Student: The target is a bacterial 3D domain-containing protein.
Target sequence: MLVMATAYSSTVWQTDDTPFVTAAGTSVRDGIIANNMLPFGTRIRIPDLYGDKIFVVEDRMHKRKGGYQIDIWFPEYWQAKNFGAQTTLIEILGG
The binder is an 82-residue helical minibinder.
Starting sequence, our first template: ETLEELFDEIAELAKKLDDPEVRAMFSDLLAMMRRLLKNDDASAAEFFRALDDLADEYDDEYDEIFDLLYEFMEAFFEERNR

This is the structural model for those sequences.
Amino acid sequence: MLVMATAYSSTVWQTDDTPFVTAAGTSVRDGIIANNMLPFGTRIRIPDLYGDKIFVVEDRMHKRKGGYQIDIWFPEYWQAKNFGAQTTLIEILGG
Amino acid sequence: ETLEELFDEIAELAKKLDDPEVRAMFSDLLAMMRRLLKNDDASAAEFFRALDDLADEYDDEYDEIFDLLYEFMEAFFEERNR
């Protein structure tokens, strides 16, 4: 499936009450994806960018963003900023 | 709504804006969208980055145009995923 991939991070200096909790109620961690179409718990690969690495949909994006956008979680702001925005193919694993 | 219909609707709304700097910014987005309409898919990342940057800058402003711009992006990917 072709998508637009962007990136986000969580920061400790935000006044947000739950900056490290996903929309699924889990803690942010390496391998978390935000997406508005796929069910929470959906496993995906991003072969061209991350090879065999497994990502799991556990977060949502702003409601105006469609189902063909993913947001990749990074632990550091600089990692998310350097990722930028790019189109890529994702592989939706077993259901 | 087709990609061309969304483009035309966005262009019509942008023409009605009073601020020439804001009109110029949406004109730049429309130029990127026109390349996407001509199947220049390499422009997609550029368009999306510019769209996200402007939507953040003008938070809670021009929501009708921004909502249509994100609809255009959704329709673009939907068409390629058929």
């Amino acid at each position: 499936m072709l998508v637009m991939a962007t990136a986000y991070s969580s920061t400790v200096w935000q006044t947000d009450d739950t900056p490290f909790v996903t929309a699924a109620g889990t803690s942010v961690r390496d391998g978390i994806i935000a997406n508005n179409m796929l069910p929470f718990g959906t496993r995906i690969r991003i072969p061209d960018l991350y090879g065999d690495k497994i990502f799991v949909v556990e977060d949502r994006m702003h409601k105006r963003k469609g189902g063909y956008q993913i947001d990749i979680w990074f632990p550091e702001y600089w990692q998310a900023k350097n990722f930028g925005a790019q189109t890529t193919l994702i592989e939706i694993l077993g259901g | 709504e087709t990609l061309e219909e969304l483009f035309d609707e966005i262009a019509e709304l942008a023409k009605k804006l009073d601020d020439p700097e804001v009109r110029a910014m949406f004109s730049d987005l429309l130029a990127m969208m026109r390349r996407l309409l001509k199947n220049d898919d390499a422009s997609a990342a550029e368009f999306f980055r510019a769209l996200d940057d402007l939507a953040d800058e003008y938070d809670d402003e021009y929501d009708e145009i921004f909502d249509l711009l994100y609809e255009f992006m959704e329709a673009f990917f939907e068409e390629r995923n058929r």
Both the structures and the binding outcomes discussed here are computed, with each verdict on binding read from a modelled interface and not from an experiment.

Student: The first variant is Asp67Trp + Tyr70Gln + Glu78Ile, all on the binder's helix 4. In the template, Asp67 forms a salt bridge with the target's Arg64, Tyr70 lies against Arg64 and Lys65, and Glu78 lies against Tyr68. What happens?

Tutor: Predicted binding is weaker, so the template stays. Trp67 finds no lasting partner on the target, Gln70 only grazes Arg64 and Gln69, and Ile78 still rests on Tyr68. The binder's Asp56 picks up a salt bridge with Arg64, but Asp63 loses its own. A likely factor is the lost negative charge opposite Arg64, though three substitutions share the result.

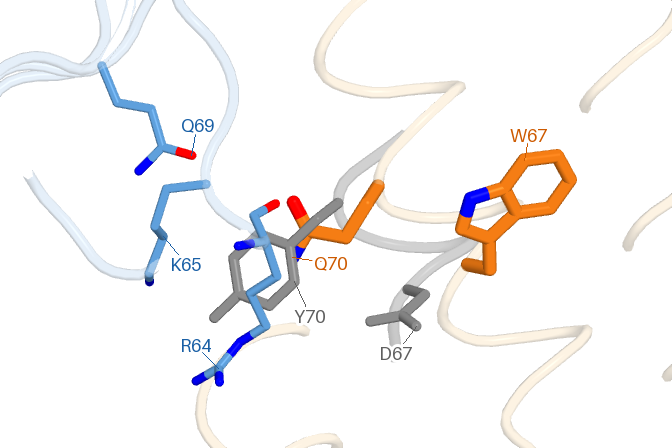
Close-up of Asp67Trp and Tyr70Gln, with old side chains in gray, new ones in orange and the target's Arg64, Lys65 and Gln69 in blue. Throughout, dashed lines are the polar contacts of just the one model drawn; the text counts only contacts that most of the models share.

Student: Next is a single substitution, Phe66Tyr, on helix 4. Phe66 just brushes the target's Arg64. Does an added hydroxyl matter?

Tutor: Predicted binding is essentially unchanged, and the template stands. Tyr66 brushes Arg64 just as lightly. The two side chains are nearly the same size, so a residue at the margin of the contact probably has little to gain or lose.

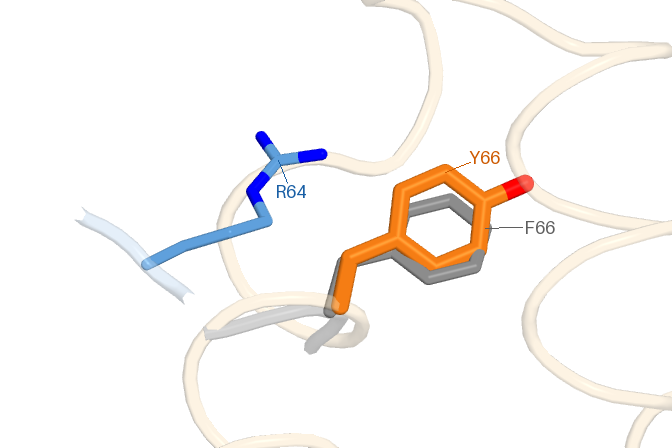
Close-up of Phe66Tyr beside the target's Arg64.

Student: Now Asp63Ala + Phe77Lys + Arg80Met, again on helix 4. Asp63 has a salt bridge with the target's Arg64, Arg80 rests on Leu2, and Phe77 covers Leu2, Val3, Met4, Tyr68 and Thr87. How does this variant fare?

Tutor: Much weaker in the predictions, and the template is kept. The model no longer places the binder reliably, so there are no new contacts to interpret. Phe77Lys is a natural suspect, since it puts a charge among largely nonpolar target residues, but the other two substitutions can't be cleared.

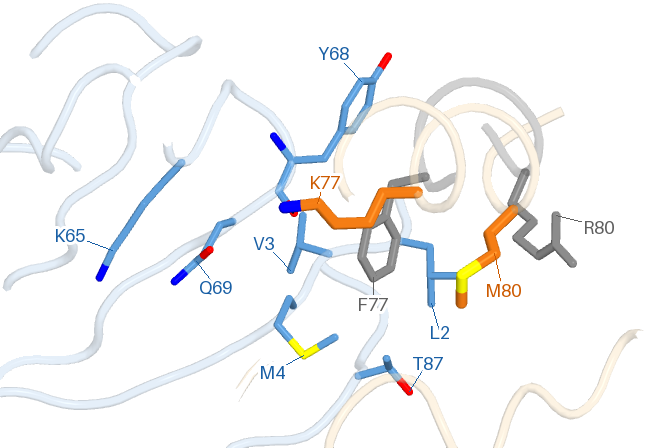
Close-up of Phe77Lys and Arg80Met, with the target's Leu2, Val3, Met4, Lys65, Tyr68, Gln69 and Thr87.

Student: The next variant is Ala44Val + Phe77Leu + Glu78Arg. Ala44, on helix 3, grazes the target's Met4 and Thr87. Phe77 has the broad contact you just described, and Glu78 lies on Tyr68. What is the effect?

Tutor: Predicted binding stays about level, so nothing is carried forward. Leu77 keeps only Tyr68 from the old Phe77 contacts, while Val44 now sits firmly against Met4 and Arg78 still covers Tyr68. Perhaps the extra nonpolar contact from Val44 offsets some of what Leu77 gives up.

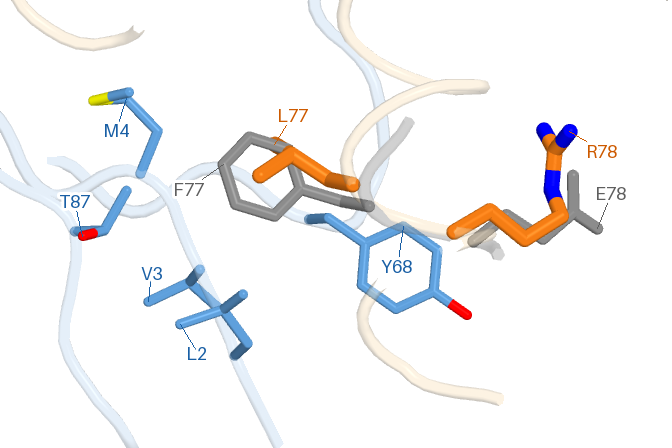
Close-up of Phe77Leu and Glu78Arg, with the target's Leu2, Val3, Met4, Tyr68 and Thr87.

Student: Tyr70Thr comes alone. The template's Tyr70 lies against the target's Arg64 and Lys65. Can a much smaller residue stand in for it?

Tutor: In the model it can: predicted binding is about the same, and the template remains. The Thr70 side chain hydrogen-bonds to the backbone of Arg64. Elsewhere, the backbone of the binder's Ala55 hydrogen-bonds to Arg64, Asp56 pairs with Lys65, and Arg49 settles on Ala85, while Asn81 leaves Tyr68. These polar contacts plausibly make up for the missing ring.

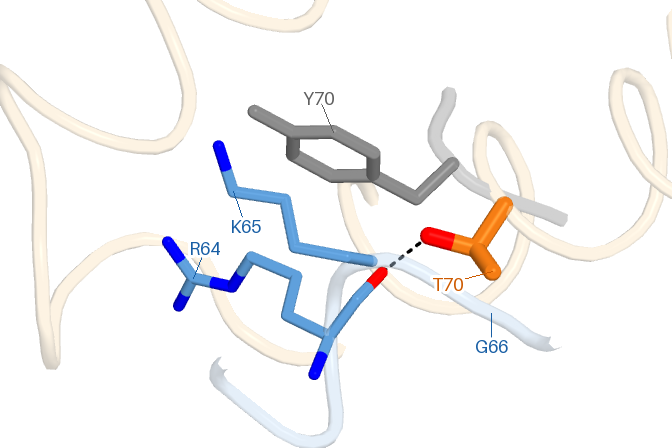
Close-up of Tyr70Thr, with the target's Arg64, Lys65 and Gly66.

Student: What about Ala55Glu + Phe77Asn + Glu78Pro? Ala55, on helix 3, grazes the target's Arg64; Phe77 spans Leu2 through Met4, Tyr68 and Thr87; Glu78 rests on Tyr68.

Tutor: Predicted binding is much weaker, and the template is unchanged. Once more the model gives no dependable placement, so the contacts can't explain the loss. Asparagine is a polar stand-in for a large aromatic ring, which may hurt, but Glu78Pro could also disturb the helix.

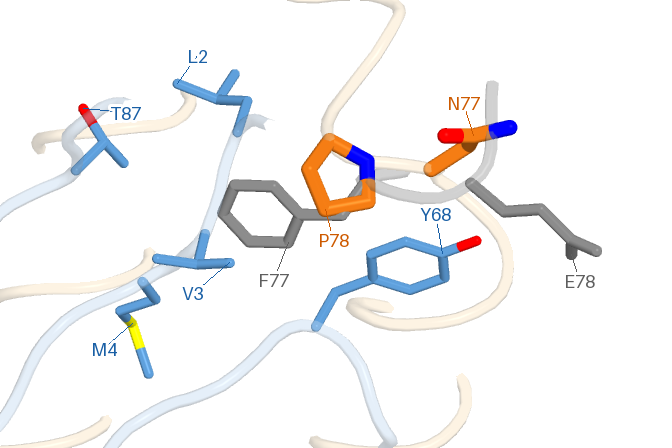
Close-up of Phe77Asn and Glu78Pro, with the target's Leu2, Val3, Met4, Tyr68 and Thr87.

Student: Then Ile10Val + Phe48Val + Asp63Glu. Ile10, on helix 1, has no lasting contact with the target. Phe48, on helix 3, lies on Met4 and Gln69, and Asp63 pairs with Arg64. Which way does it go?

Tutor: Predicted binding is stronger, so all three substitutions enter the template. Val48 now touches the target's Met4, Gln86 and Thr87. Glu63 only skims Arg64, but the binder's Asp59 forms a salt bridge there instead. Asp52 trades its salt bridge with Lys65 for contact with Ala85, and Arg80 leaves Leu2. The smaller Val48 may fit this surface better, but no variant separates the three.

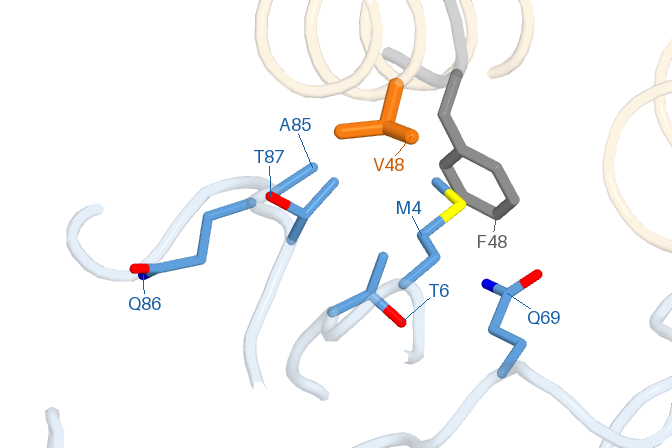
Close-up of Phe48Val, with the target's Met4, Thr6, Gln69, Ala85, Gln86 and Thr87.

Student: On that new template, consider Arg49Gln + Glu63Trp + Tyr70Gln. Arg49, on helix 3, grazes the target's Ala85, Glu63 skims Arg64, and Tyr70 lies on Arg64 and Lys65.

Tutor: This one is predicted to bind much more weakly, and the template holds. Gln49 still grazes Ala85, Trp63 has no lasting contact, and Gln70 keeps Arg64 but not Lys65. Asp52 regains its salt bridge with Lys65 and Arg80 returns to Leu2, yet Val48 loses Gln86 and Thr87. Replacing an acid near Arg64 with a bulky, uncharged Trp may contribute.

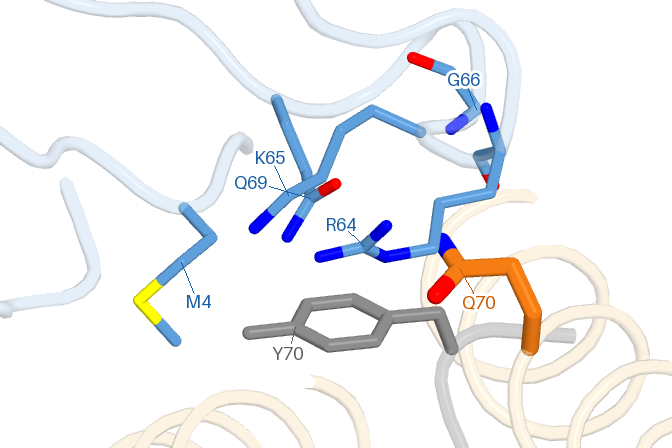
Close-up of Tyr70Gln, with the target's Met4, Arg64, Lys65, Gly66 and Gln69.

Student: Now Glu74Pro + Arg80Ala + Asn81Pro on helix 4. The Glu74 side chain hydrogen-bonds to the backbone of the target's Gly67 and Tyr68 and also touches Gly66. Arg80 grazes Leu2. Asn81 touches Met1, Leu2 and Tyr68, and its side chain hydrogen-bonds to Leu2's backbone.

Tutor: Predicted binding is much weaker, and the template stays. No trustworthy pose comes out, so individual contacts can't be compared. Proline tends to disrupt helices, and two prolines in helix 4 are a reasonable explanation, though not an isolated one.

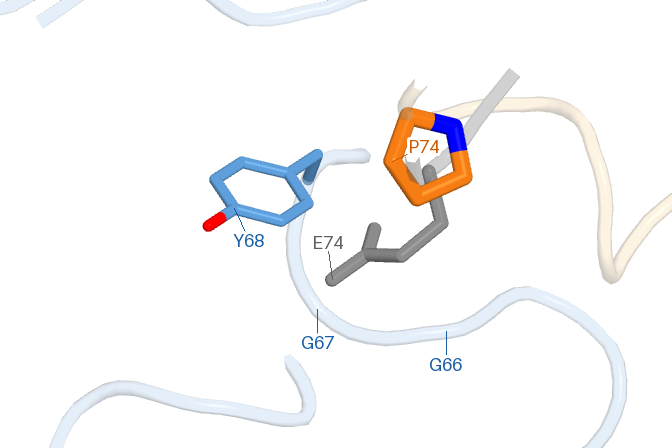
Close-up of Glu74Pro, with the target's Gly66, Gly67 and Tyr68.

Student: Next, Val48Gln + Phe66Asp + Asp67Arg. Val48 touches the target's Met4, Gln86 and Thr87, Phe66 brushes Arg64, and Asp67 holds a salt bridge with Arg64. Does that rearrangement of charge cost anything?

Tutor: Hardly anything: predicted binding is about equal, and the template is retained. Arg67 has no steady partner, but Asp66 now forms a salt bridge with Arg64, as does the binder's Asp60, while Asp59 lets go. Gln48 rests on Met4 and Ala85. The likely reason for the balance is that negative charge still faces Arg64, just from different positions.

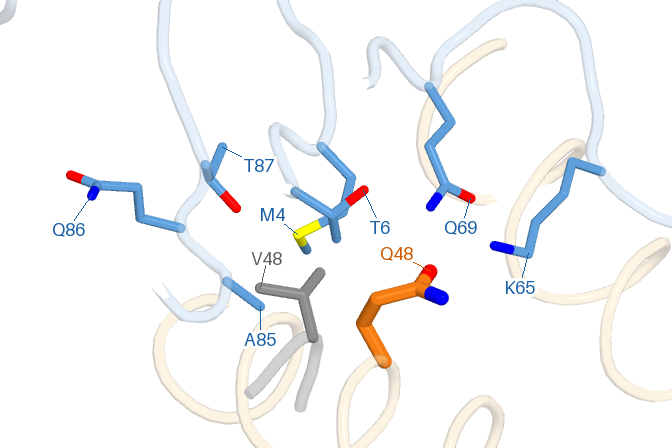
Close-up of Val48Gln, with the target's Met4, Thr6, Lys65, Gln69, Ala85, Gln86 and Thr87.

Student: Glu63Arg is tested by itself. Glu63 only skims the target's Arg64, so how much can reversing its charge do?

Tutor: Enough to make predicted binding weaker, so Glu63 stays in the template. Arg63 has no steady contact, and the whole binder shifts. Asp52 and Asp56 gain salt bridges with Lys65 and Arg64, and Arg80 reaches Leu2, but Val48 loses Gln86 and Thr87. Repulsion between Arg63 and the target's positive residues is a plausible cause.

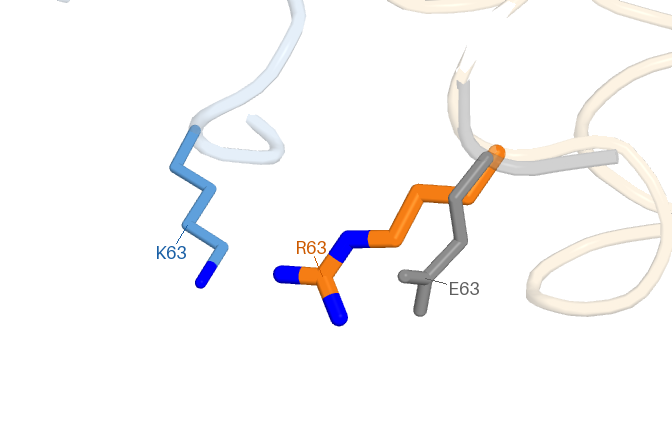
Close-up of Glu63Arg, with the old binder laid onto the new pose and the target's Lys63 drawn.

Student: Then Ala44Glu + Glu63Ile + Asp67Asn. Ala44 grazes the target's Thr87, Glu63 skims Arg64, and Asp67 has its salt bridge with Arg64. What do the predictions say?

Tutor: They put binding at weaker, and the template doesn't change. Glu44 makes only glancing contact with Leu2 and Thr87, Ile63 has no steady contact, and Asn67 merely grazes Arg64. Removing two acids near Arg64 probably matters, though Ala44Glu is mixed in.

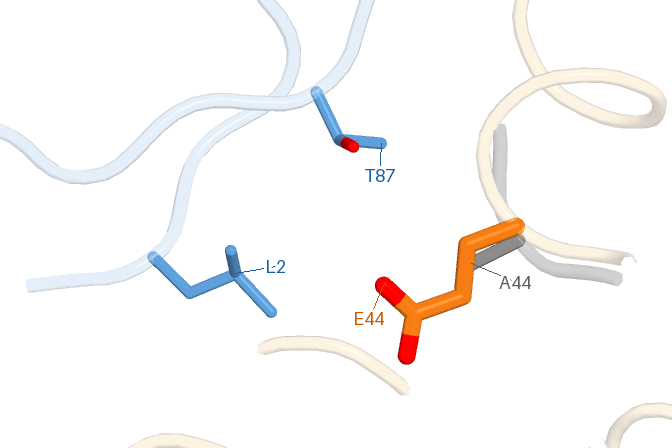
Close-up of Ala44Glu, with the target's Leu2 and Thr87.

Student: Met73Leu is a lone substitution on helix 4. Met73 sits against the target's Met4. Is there much difference between two nonpolar side chains?

Tutor: Here there is: predicted binding is stronger, and Leu73 joins the template. It rests on Gln69 instead of Met4. Around it, the binder's Ala45 and Arg49 settle on Ala85, and Asp52 recovers its salt bridge with Lys65, while Val48 gives up Gln86 and Thr87. The different shape of leucine may allow this rearrangement, and the gain belongs to this substitution alone.

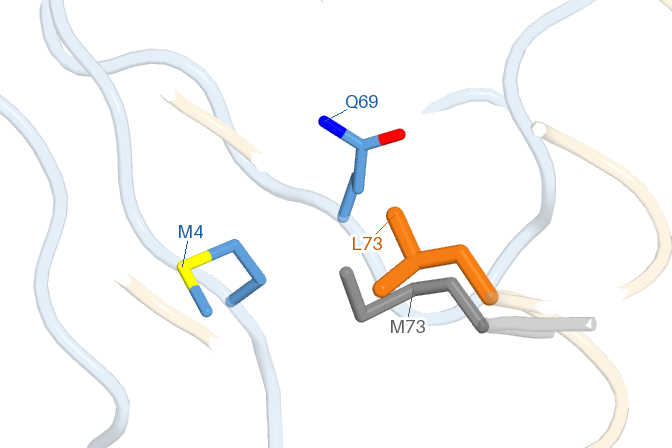
Close-up of Met73Leu, with the target's Met4 and Gln69.

Student: With Leu73 in the template, the next variant is Ala45Phe on helix 3. Ala45 lies against the target's Ala85. What does a large ring do there?

Tutor: Predicted binding becomes much weaker, and Ala45 is kept. Phe45 touches both Met4 and Ala85, so it has more partners than alanine had. Contact alone therefore doesn't explain the drop; the ring is probably too bulky for a spot that suits a tiny side chain.

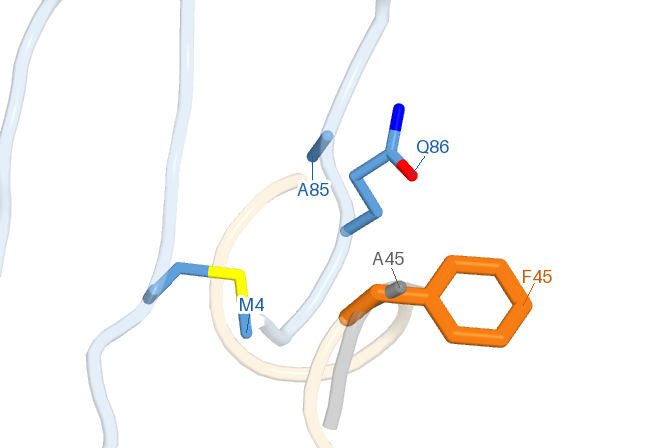
Close-up of Ala45Phe, with the target's Met4, Ala85 and Gln86.

Student: What about Ala45Ser + Glu63Gln + Glu78Asp? Ala45 touches the target's Ala85, Glu63 skims Arg64, and Glu78 lies on Tyr68.

Tutor: Predicted binding is nearly identical, and the template carries on as it was. The Ser45 side chain hydrogen-bonds to Ala85's backbone, Asp78 hydrogen-bonds to Tyr68 while still touching it, and Gln63 has no steady contact. Serine is only slightly larger than alanine, which probably explains why it is accommodated.

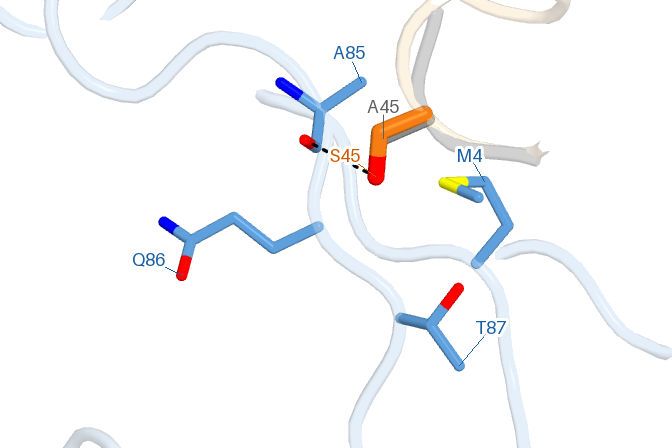
Close-up of Ala45Ser, with the target's Met4, Ala85, Gln86 and Thr87.

Student: Now Arg49Gln + Phe77Met + Asn81Phe. Arg49 lies on the target's Ala85, and Phe77 covers Leu2, Val3, Met4, Tyr68 and Thr87. Asn81 touches Leu2 and Tyr68, with its side chain hydrogen-bonded to Leu2's backbone.

Tutor: The variant is predicted to bind much more weakly, so the template stays. Gln49 and Met77 keep the same target partners as before. Phe81 lies on Met1 and Leu2, but Tyr68 and the hydrogen bond are gone. That lost bond is a likely contributor, since phenylalanine's side chain can't replace it.

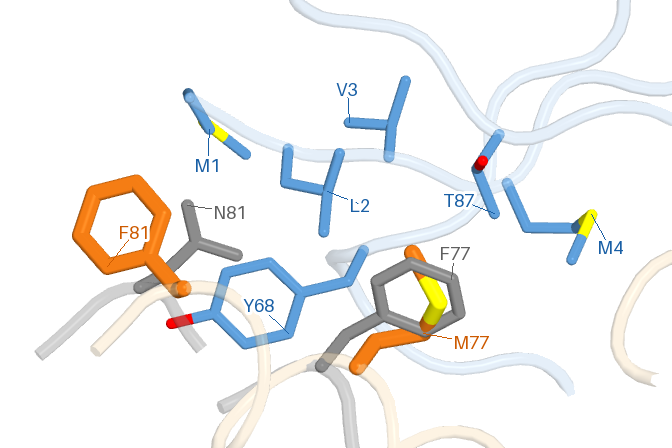
Close-up of Phe77Met and Asn81Phe, with the target's Met1, Leu2, Val3, Met4, Tyr68 and Thr87.

Student: Ala44Phe stands alone. Ala44 grazes the target's Met4 and Thr87; does filling that space help?

Tutor: No, predicted binding is much weaker, and Ala44 remains. Phe44 rests on Thr87, but Ala45 loses Ala85, Leu73 loses Gln69, and Phe77 loses Thr87. The bulk of the new ring probably pushes its neighbors out of place.

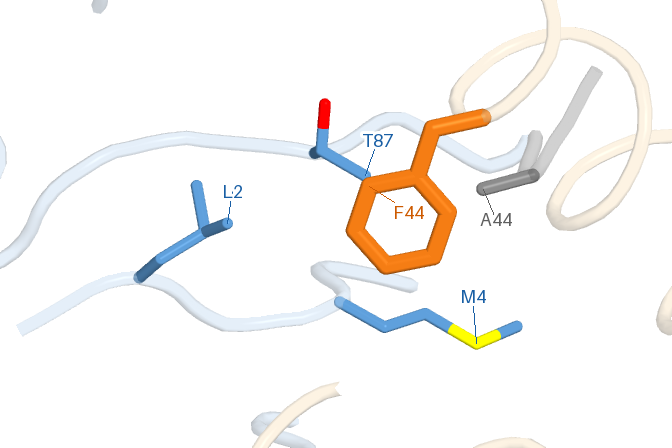
Close-up of Ala44Phe, with the target's Leu2, Met4 and Thr87.

Student: Next is Asn81Trp, again on its own. Asn81 has the same contacts as before, with Leu2 and Tyr68.

Tutor: Predicted binding is much weaker, and Asn81 stays. Trp81 spreads over Leu2, Val3, Met4 and Thr87, yet its predecessor's hydrogen bond to Leu2's backbone disappears. Glu74 also loses its hydrogen bond to Tyr68's backbone, and Leu73 leaves Gln69. The broad new contact apparently doesn't repay those losses, perhaps because so large a side chain disturbs its surroundings.

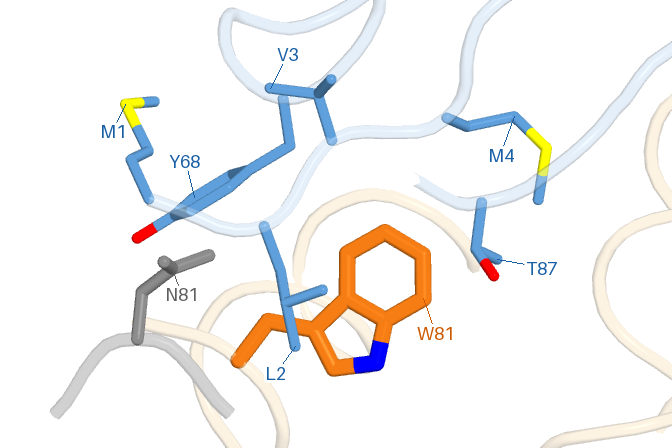
Close-up of Asn81Trp, with the target's Met1, Leu2, Val3, Met4, Tyr68 and Thr87.

Student: And Asn81Ile, which is nonpolar but much smaller than tryptophan?

Tutor: It too is much weaker in the predictions, and the template is unchanged. Ile81 touches Met1 and Tyr68 but can't make the side-chain hydrogen bond to Leu2's backbone, and Glu74 again loses its bond to Tyr68's backbone. Missing polarity is the likeliest reason.

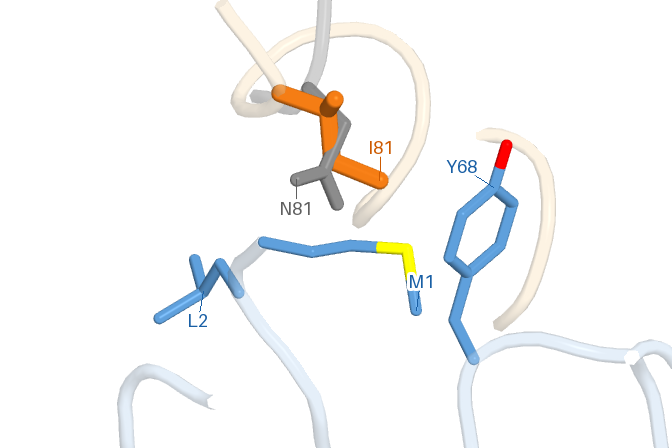
Close-up of Asn81Ile, with the target's Met1, Leu2 and Tyr68.

Student: So which design finishes as the best?

Tutor: The template carrying Ile10Val, Phe48Val, Asp63Glu and Met73Leu. Its predicted binding is much stronger than the starting design's.
Final sequence: ETLEELFDEVAELAKKLDDPEVRAMFSDLLAMMRRLLKNDDASAAEFVRALDDLADEYDDEYEEIFDLLYEFLEAFFEERNR

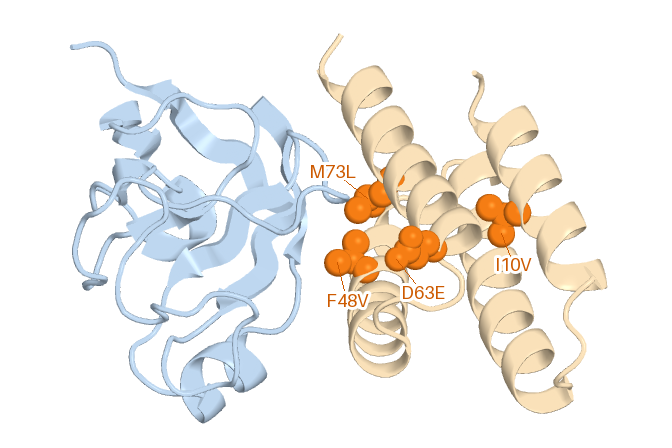
The whole final complex, with the target in pale blue, the binder in pale orange and the side chains that differ from the start as orange spheres.

Student: What does this target want from a binder?

Tutor: The predictions favor a nonpolar residue at 77, facing the target's Leu2, Val3, Met4, Tyr68 and Thr87. Phenylalanine is the safe choice; leucine appears in a variant that holds level, while lysine, asparagine and methionine appear only in combinations that fail. Position 81 favors asparagine, whose side chain bonds to Leu2's backbone: tryptophan and isoleucine each fail alone. Glu74 makes similar bonds to Gly67 and Tyr68 and is worth keeping, though only proline is tried there, in company.

Near Arg64 and Lys65, acids are favored. Their exact positions look flexible, but arginine at 63 weakens predicted binding by itself. Position 70 accepts threonine in place of tyrosine. On helix 3, positions 44 and 45 should stay small, since phenylalanine fails alone at either one. Leucine at 73 is a clear predicted gain, while valine at 48 is promising but untested alone. Above all, avoid prolines within helix 4, and don't assume that a larger side chain with more contacts means stronger binding.